The target is the bacterial ATP-dependent dethiobiotin synthetase BioD.

Target sequence: MLALRVMVAGIGTDVGKTVVSAVLTTALQGDYWKPIQCGSEELSDSNAMKQLLDPSKHCIHTPSYSLPMPCSPHQAARFANVRIDPCAIQPPVTDRPLIIEGVGGICVPLDEEVLTLDLFQGWNCIWVVVSKNYLGSINHTLLTIDVLKNRSIPLLGLVFNGEANKEAESVILKMTNLPMLGRMLLERKINFNTIQRYAEQWSPQMTRLIH

Starting minibinder sequence: MTVEEMEAEVERLERELAEAIRRDGDGDSPEARALRRELTRARFKLRWARNYGAYPDTAEEYLRAYRESR

Co-folded model of the target and the binder:
């Protein structure tokens, strides 16, 4: 039996992939994994996840690489004098759904020849794209979706994060012909209770789409 | 795409890369670099397809395979 794997990709950096990953991990009763962590471990996405998830119900799997410099994996590896071996980066084994958080956008170099997209595509995942509303985000969302579609990557749908913009969201959904899986509203605090509330809201649609 | 089709694709790309390297002498031409990226992607797909069966191209194909494996 194949375990469900969900790749959480973003239209760029800081679009809310971590928060969306926490909601999906909770809603799907799964585990979480960020394959490559760049930046300080104290501010890492895996550390943030410890505050957002119930640790008795979800495993937060260790990244394959933790690189101290907060930049693209290629650059961070160079600064750390580390050669990343793409073949050594493999999803952890779990019987639960695995939510995999991507790194930055989708066209992020792992080295001079390989994008993270090239590696992630090989893991046989279904993909979710996180879009955040900002000036130019429609273009970035459509470019992201176009690249993924041209690679025949299985796309489950879109999640919108941040300040609402119904006009932008409507045109994106219409032009991509993808379902909206959920929306994160602008929240003053994002904590465990926030994640639980959104997971309850998203679970019925996730169940219908997956099962 | 079947595992056999993926194996054939990898073999095709390996031949094309070898030819590109012979033509440019050092293997660092734009053509050789592009073929290397394609070959790397094809090898990753093949590796995981051998572990998980067919590699789905759409969400519906993915979910069908998942449901049938339950």
């Amino acid at each position: 039996m194949l375990a469900l794997r969900v790749m959480v990709a973003g239209i760029g950096t800081d679009v809310g992939k971590t928060v969306v990953s926490a909601v999906l991990t909770t809603a799907l009763q799964g585990d979480y994994w960020k394959p490559i962590q760049c930046g300080s471990e104290e501010l890492s996405d895996s550390n943030a996840m410890k505050q957002l998830l119930d640790p008795s119900k979800h495993c937060i799997h260790t990244p394959s690489y933790s690189l101290p410099m907060p930049c693209s994996p290629h650059q961070a590896a160079r600064f750390a004098n580390v050669r990343i071996d793409p073949c050594a980066i493999q999803p952890p084994v779990t019987d639960r759904p695995l939510i995999i958080e991507g790194v930055g956008g989708i066209c992020v170099p792992l080295d001079e020849e390989v994008l993270t997209l090239d590696l992630f595509q090989g893991w046989n995942c279904i993909w979710v794209v996180v879009s955040k509303n900002y000036l130019g985000s429609i273009n970035h969302t459509l470019l992201t979706i176009d690249v993924l579609k041209n690679r025949s990557i299985p796309l489950l749908g879109l999640v919108f994060n941040g300040e609402a913009n119904k006009e932008a969201e409507s045109v994106i959904l219409k032009m991509t012909n993808l379902p909206m899986l959920g929306r994160m509203l602008l929240e003053r605090k994002i904590n465990f209770n926030t994640i639980q509330r959104y997971a309850e809201q998203w679970s019925p649609q996730m169940t219908r789409l997956i099962h | 795409m079947t595992v056999e089709e993926m194996e054939a694709e990898v073999e095709r790309l390996e031949r094309e890369l070898a030819e590109a390297i012979r033509r440019d002498g050092d293997g660092d031409s734009p053509e050789a670099r592009a073929l290397r990226r394609e070959l790397t992607r094809a090898r990753f797909k093949l590796r995981w397809a051998r572990n998980y069966g067919a590699y789905p191209d759409t969400a519906e194909e993915y979910l069908r395979a998942y449901r049938e494996s339950r």

All structures and binding effects described here are computed predictions, and none has been measured.

The first variant makes K45R, Y55D and L63Y in the binder and ranks far lower than the starting design, which stays the current lead. In the lead, K45 touches target Q121, Y55 meets N124 and hydrogen-bonds to the Q121 backbone, and L63 lies against target I126 and I210. The variant cannot be placed reliably, so no single substitution can be blamed.

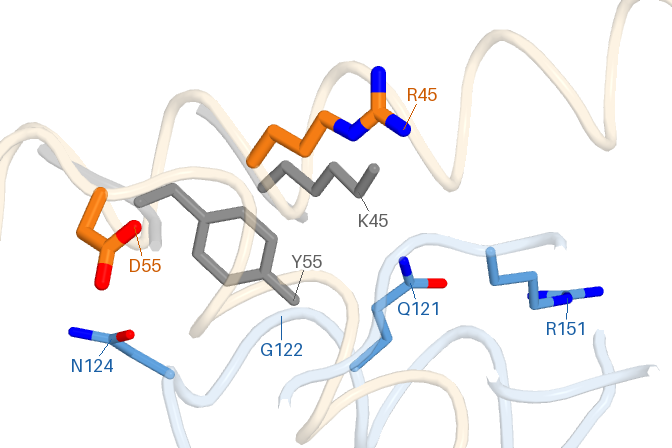
Y55D and K45R laid onto the lead's pose near target Q121 and N124, with old side chains gray, new ones orange and target residues blue. These views use one predicted model apiece and draw its polar contacts as dashes; a bond that most other predictions lack is treated as absent in the text.

R36T with Y52F is predicted to diminish binding. Binder R36 forms a salt bridge with target E113, and Y52 hydrogen-bonds to target R5. Removing the charge and the hydroxyl plausibly costs these links, though the new pose is uncertain.

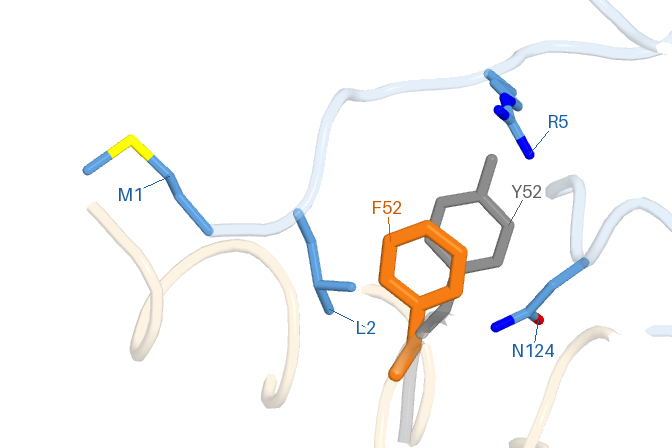
Y52F near target L2, R5 and N124.

R41Y alone ranks lower. Binder R41 sits close to the like charge of target R151, but relieving that repulsion is apparently not enough. With no dependable pose for the tyrosine, the cause stays open.

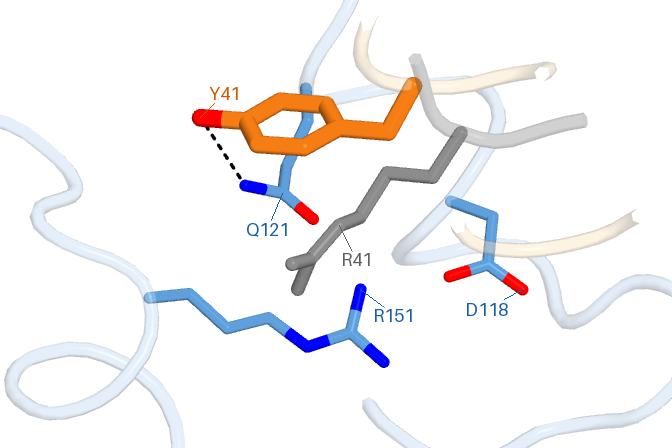
R41Y near target D118, Q121 and R151.

Together, W48E, Y62D and Y66L are strongly disfavored by the calculation. In the lead, W48 covers target P91, G122 and W123, Y62 reaches target L4 and N124 to I126, and Y66 meets target A3, L4 and I210. Putting acids on this partly nonpolar surface may be costly, but the variant has no trustworthy pose to confirm it.

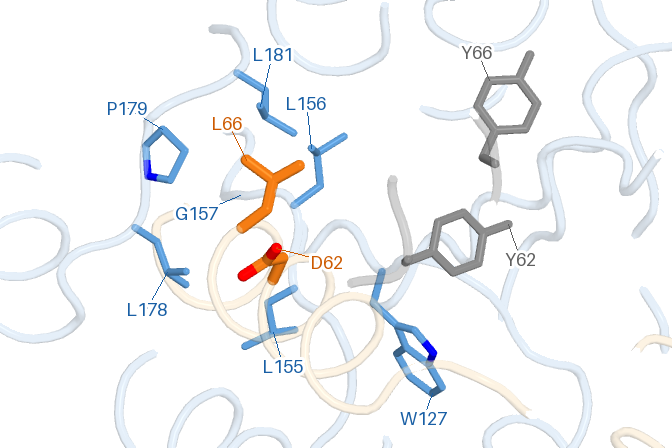
Y62D and Y66L laid onto the lead's pose, with target W127, L155 and L156.

The variant with R41D, K45E and R70T ranks lower. An acid at binder position 41 could in principle pair with target R151, but no clear binding mode emerges. The substitutions also put at risk K45's contact with target Q121 and R70's hydrogen bond to target H211.

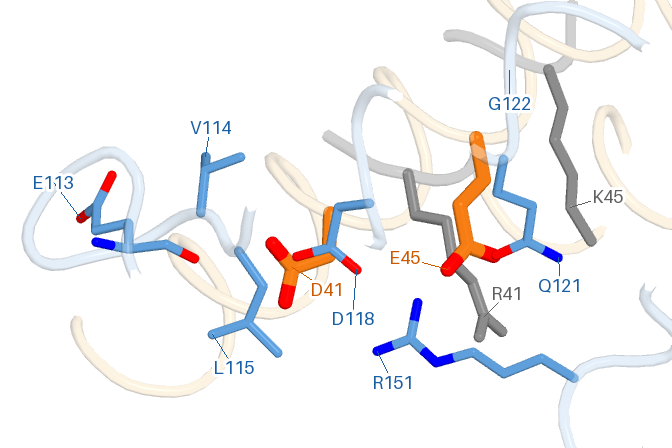
R41D and K45E laid onto the lead's pose near target D118, Q121 and R151.

T40F with R41I is predicted to boost binding and becomes the current lead. Where threonine touches only target V114, phenylalanine also reaches P86, D118 and L119. I41 removes a positive charge near target R151 and rests against D118 and Q121, while binder R37 gains contact with target D118. Either substitution could be responsible.

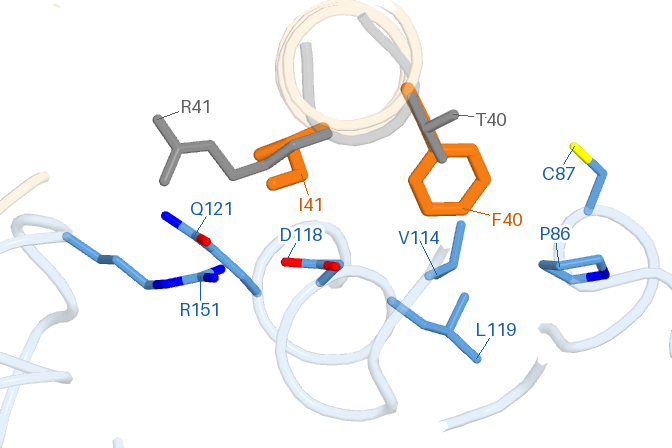
T40F and R41I near target P86, V114, D118 and Q121.

T58S leaves the ranking about the same and is not kept. Binder T58 only grazes target P154, and serine brushes S152 and P154, so the lost methyl group seems to matter little.

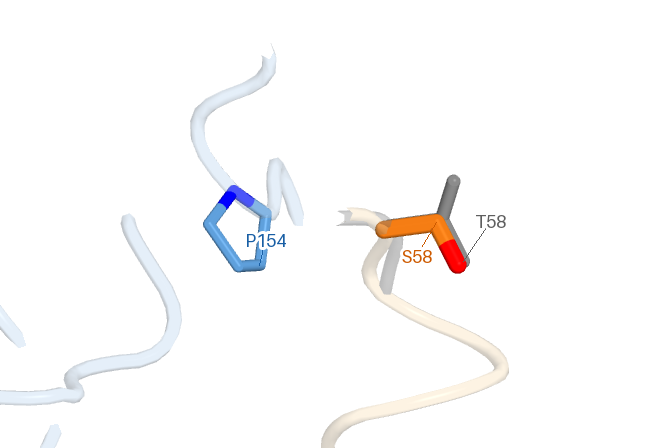
T58S beside target P154.

F40L ranks higher and is carried forward. Leucine keeps the contact with target V114 but gives up the ring's reach to P86, D118 and L119. The contacts do not explain the gain, which shows that touching more of the target need not improve a prediction.

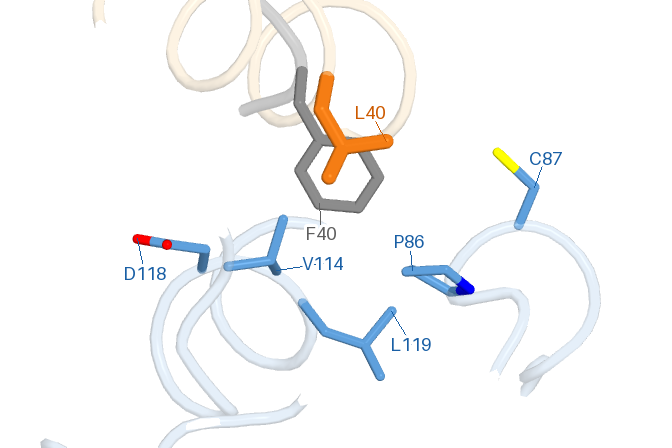
F40L near target P86, V114, D118 and L119.

Y62H is disfavored by the calculation. Histidine still meets target N124 and I126 but loses tyrosine's contact with C125 and its hydrogen bond to the R5 backbone. Elsewhere, binder K45 and W48 lose target Q121 and W123 respectively, while binder R36 and R37 gain contacts with target E113. The shorter side chain probably cannot span the site as tyrosine does.

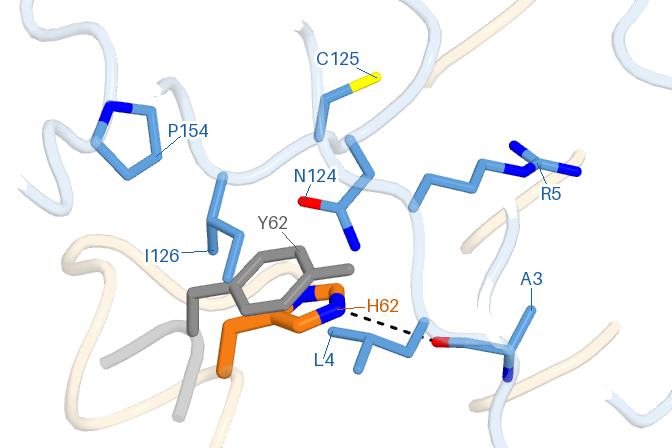
Y62H near target R5, N124, C125 and I126.

The calculation favors W48N with Y55F, and both enter the current lead. Tryptophan leans on target R5, W123 and N124, whereas asparagine keeps W123 and hydrogen-bonds to R5 and the G122 backbone. F55 gives up tyrosine's hydrogen bond to the target Q121 backbone and lies over G122 and N124. The backbone of binder A54 also gains a hydrogen bond to target N124. A small amide may suit this loop's exposed polar groups, although the two substitutions are not tested separately.

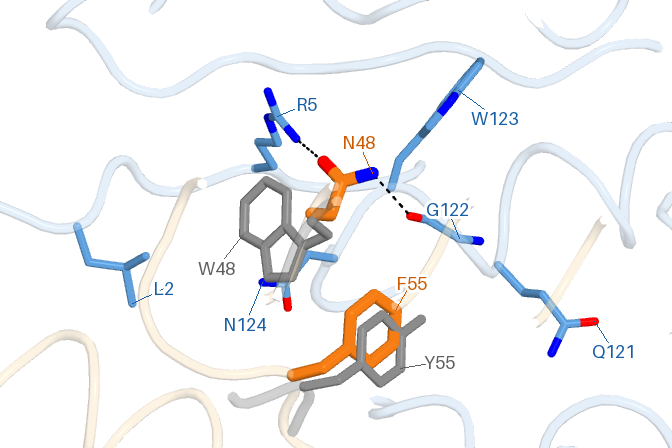
W48N and Y55F near target R5, G122, W123 and N124.

F55H with Y66F ranks lower. H55 adds hydrogen bonds to the backbone of target Q121 and N124 but leaves G122, and F66 keeps target L4 and I210 but loses L2. The new hydrogen bonds may not repay the lost packing and the cost of stripping water from histidine.

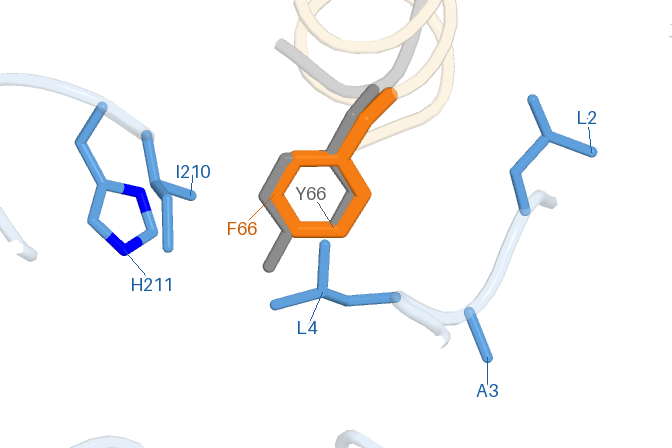
Y66F near target L2, L4 and I210.

Combining N48F and R70F is predicted to diminish binding greatly. F48 touches target N124 but cannot make asparagine's hydrogen bonds to R5 and G122, and the bond from binder A54 to target N124 disappears. At position 70, a glancing contact with target M1 merely becomes fuller. The lost hydrogen bonds look the likelier cause.

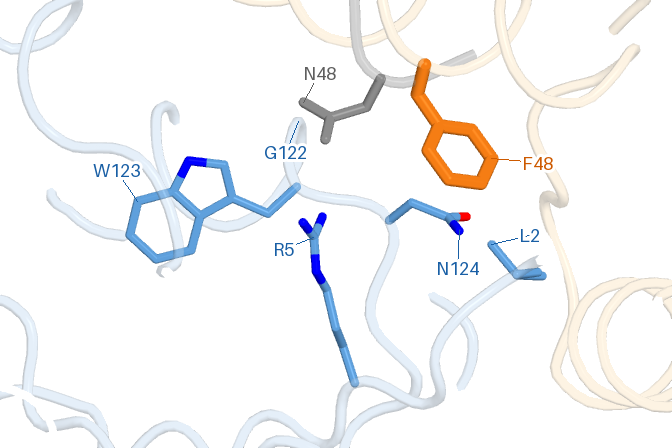
N48F near target R5, G122, W123 and N124.

The variant carrying F44G, D57T and T58S ranks higher and takes over as the current lead. Glycine abandons the ring's contacts with target P86, C87 and L119 and only skims G122. T57 touches target S152 as aspartate does, and S58 stays at the fringe of target P154. Meanwhile binder L40, Y62 and Y66 gain target P86, P154 and H211 respectively. Removing bulk may let the helices settle differently, but glycine's role is not isolated.

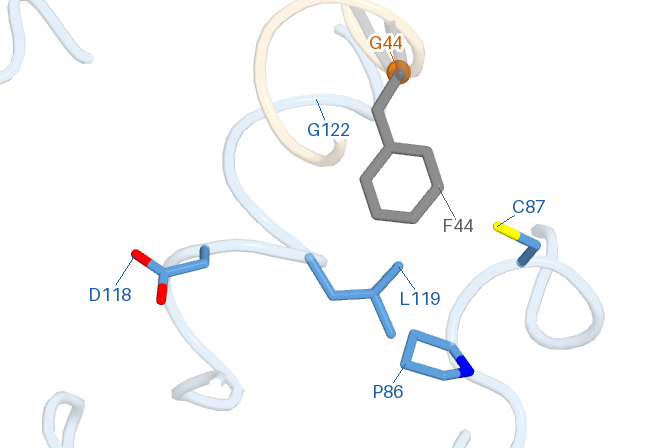
F44G near target P86, C87, L119 and G122.

M6L, L40F and Y52D together are predicted to boost binding, and all are kept. Binder position 6 has no lasting target contact before or after. F40 extends leucine's coverage of target P86 and V114 to C87, D118 and L119. Leucine is preferred here while F44 is present, so the ring may now be using space that G44 leaves free. D52 stays against target L2 and adds a salt bridge with R5 and a hydrogen bond to N124, as binder N48 releases R5. That charge pairing could equally account for the gain.

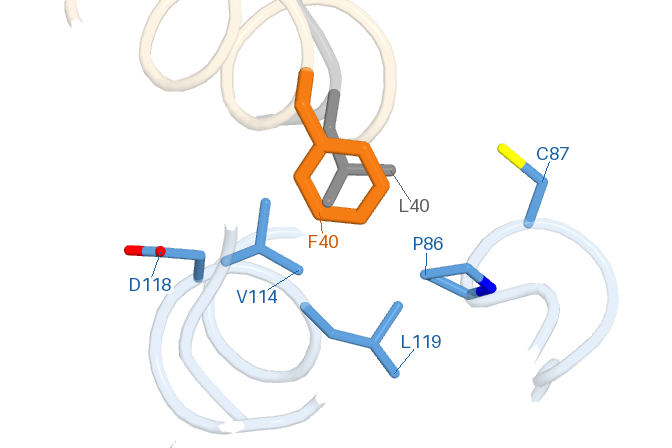
L40F near target P86, C87, V114 and L119.

I41M with R67F is disfavored. Methionine retains target D118 but loses Q121. F67 rests against target I210 and H211 in place of arginine's hydrogen bonds to the L209 and I210 backbone. Carbonyls at the end of a helix generally suit a positively charged donor, which may explain part of the decline.

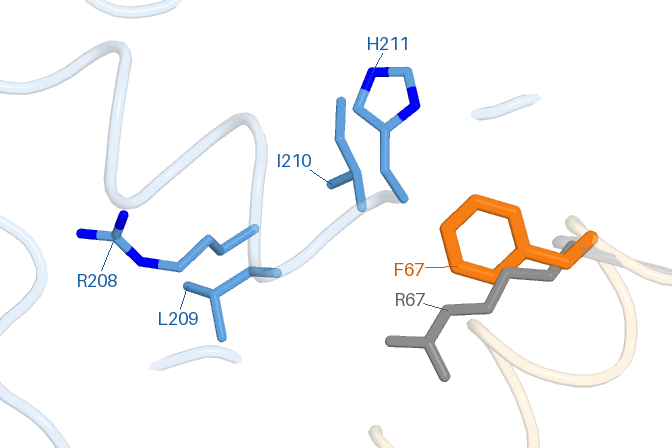
R67F near target L209, I210 and H211.

With F55A, T57V and L63F, the design ranks far lower. Alanine loses the ring's hold on target G122 and N124, and V57 only brushes target S152 and P154. F63 adds target L4, L156 and L209 to leucine's I126 and I210, yet binder R37 loses its salt bridge with target D118. The missing ring at 55, or extra bulk at 63 shifting the binder, could be responsible.

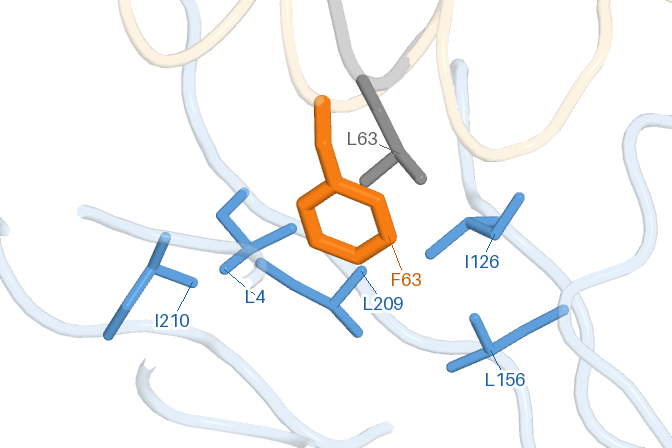
L63F near target L4, I126, L156 and I210.

The best design overall is the variant that introduces M6L, L40F and Y52D, and it ranks far higher than the starting design. Relative to the start, it carries M6L, T40F, R41I, F44G, W48N, Y52D, Y55F, D57T and T58S, and its interface is predicted with confidence.

Final sequence: MTVEELEAEVERLERELAEAIRRDGDGDSPEARALRRELFIARGKLRNARNDGAFPTSAEEYLRAYRESR

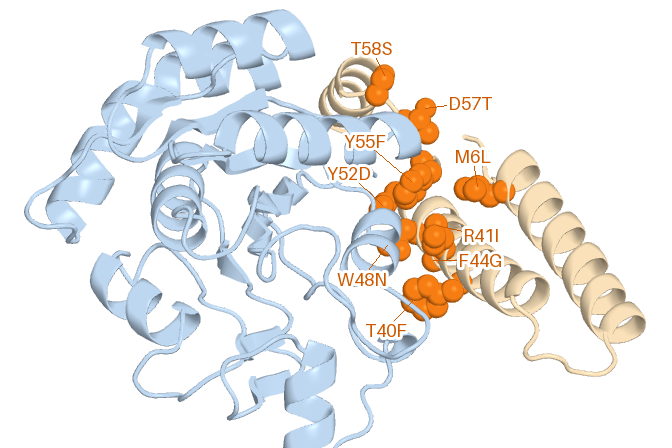
The whole final complex, with the target pale blue, the binder pale orange and side chains that differ from the start as orange spheres.

Along the binder's second helix, the predictions favor nonpolar residues at 40 and 41, facing target P86, V114, L119 and the flanks of D118 and Q121. Position 40 does better as leucine beside F44, while phenylalanine accompanies G44 in the best design. Isoleucine is the favored choice at 41, and binder R36 and R37 pair with target E113 and D118. Further along, small polar residues are favored, with N48 bonding to the target G122 backbone and D52 to target R5 and N124.

In the binder's loop and third helix, the predictions favor F55 over target G122 and N124, Y62 for both packing and backbone hydrogen bonds, L63 and Y66 against target I210, and R67 at the end of that target helix. They disfavor tyrosine at 41 and histidine at 62. Less certainly, since these come from combined substitutions, they also argue against phenylalanine or glutamate at 48, small or charged residues at 55, aromatic rings at 63, and replacing Y66 or R67.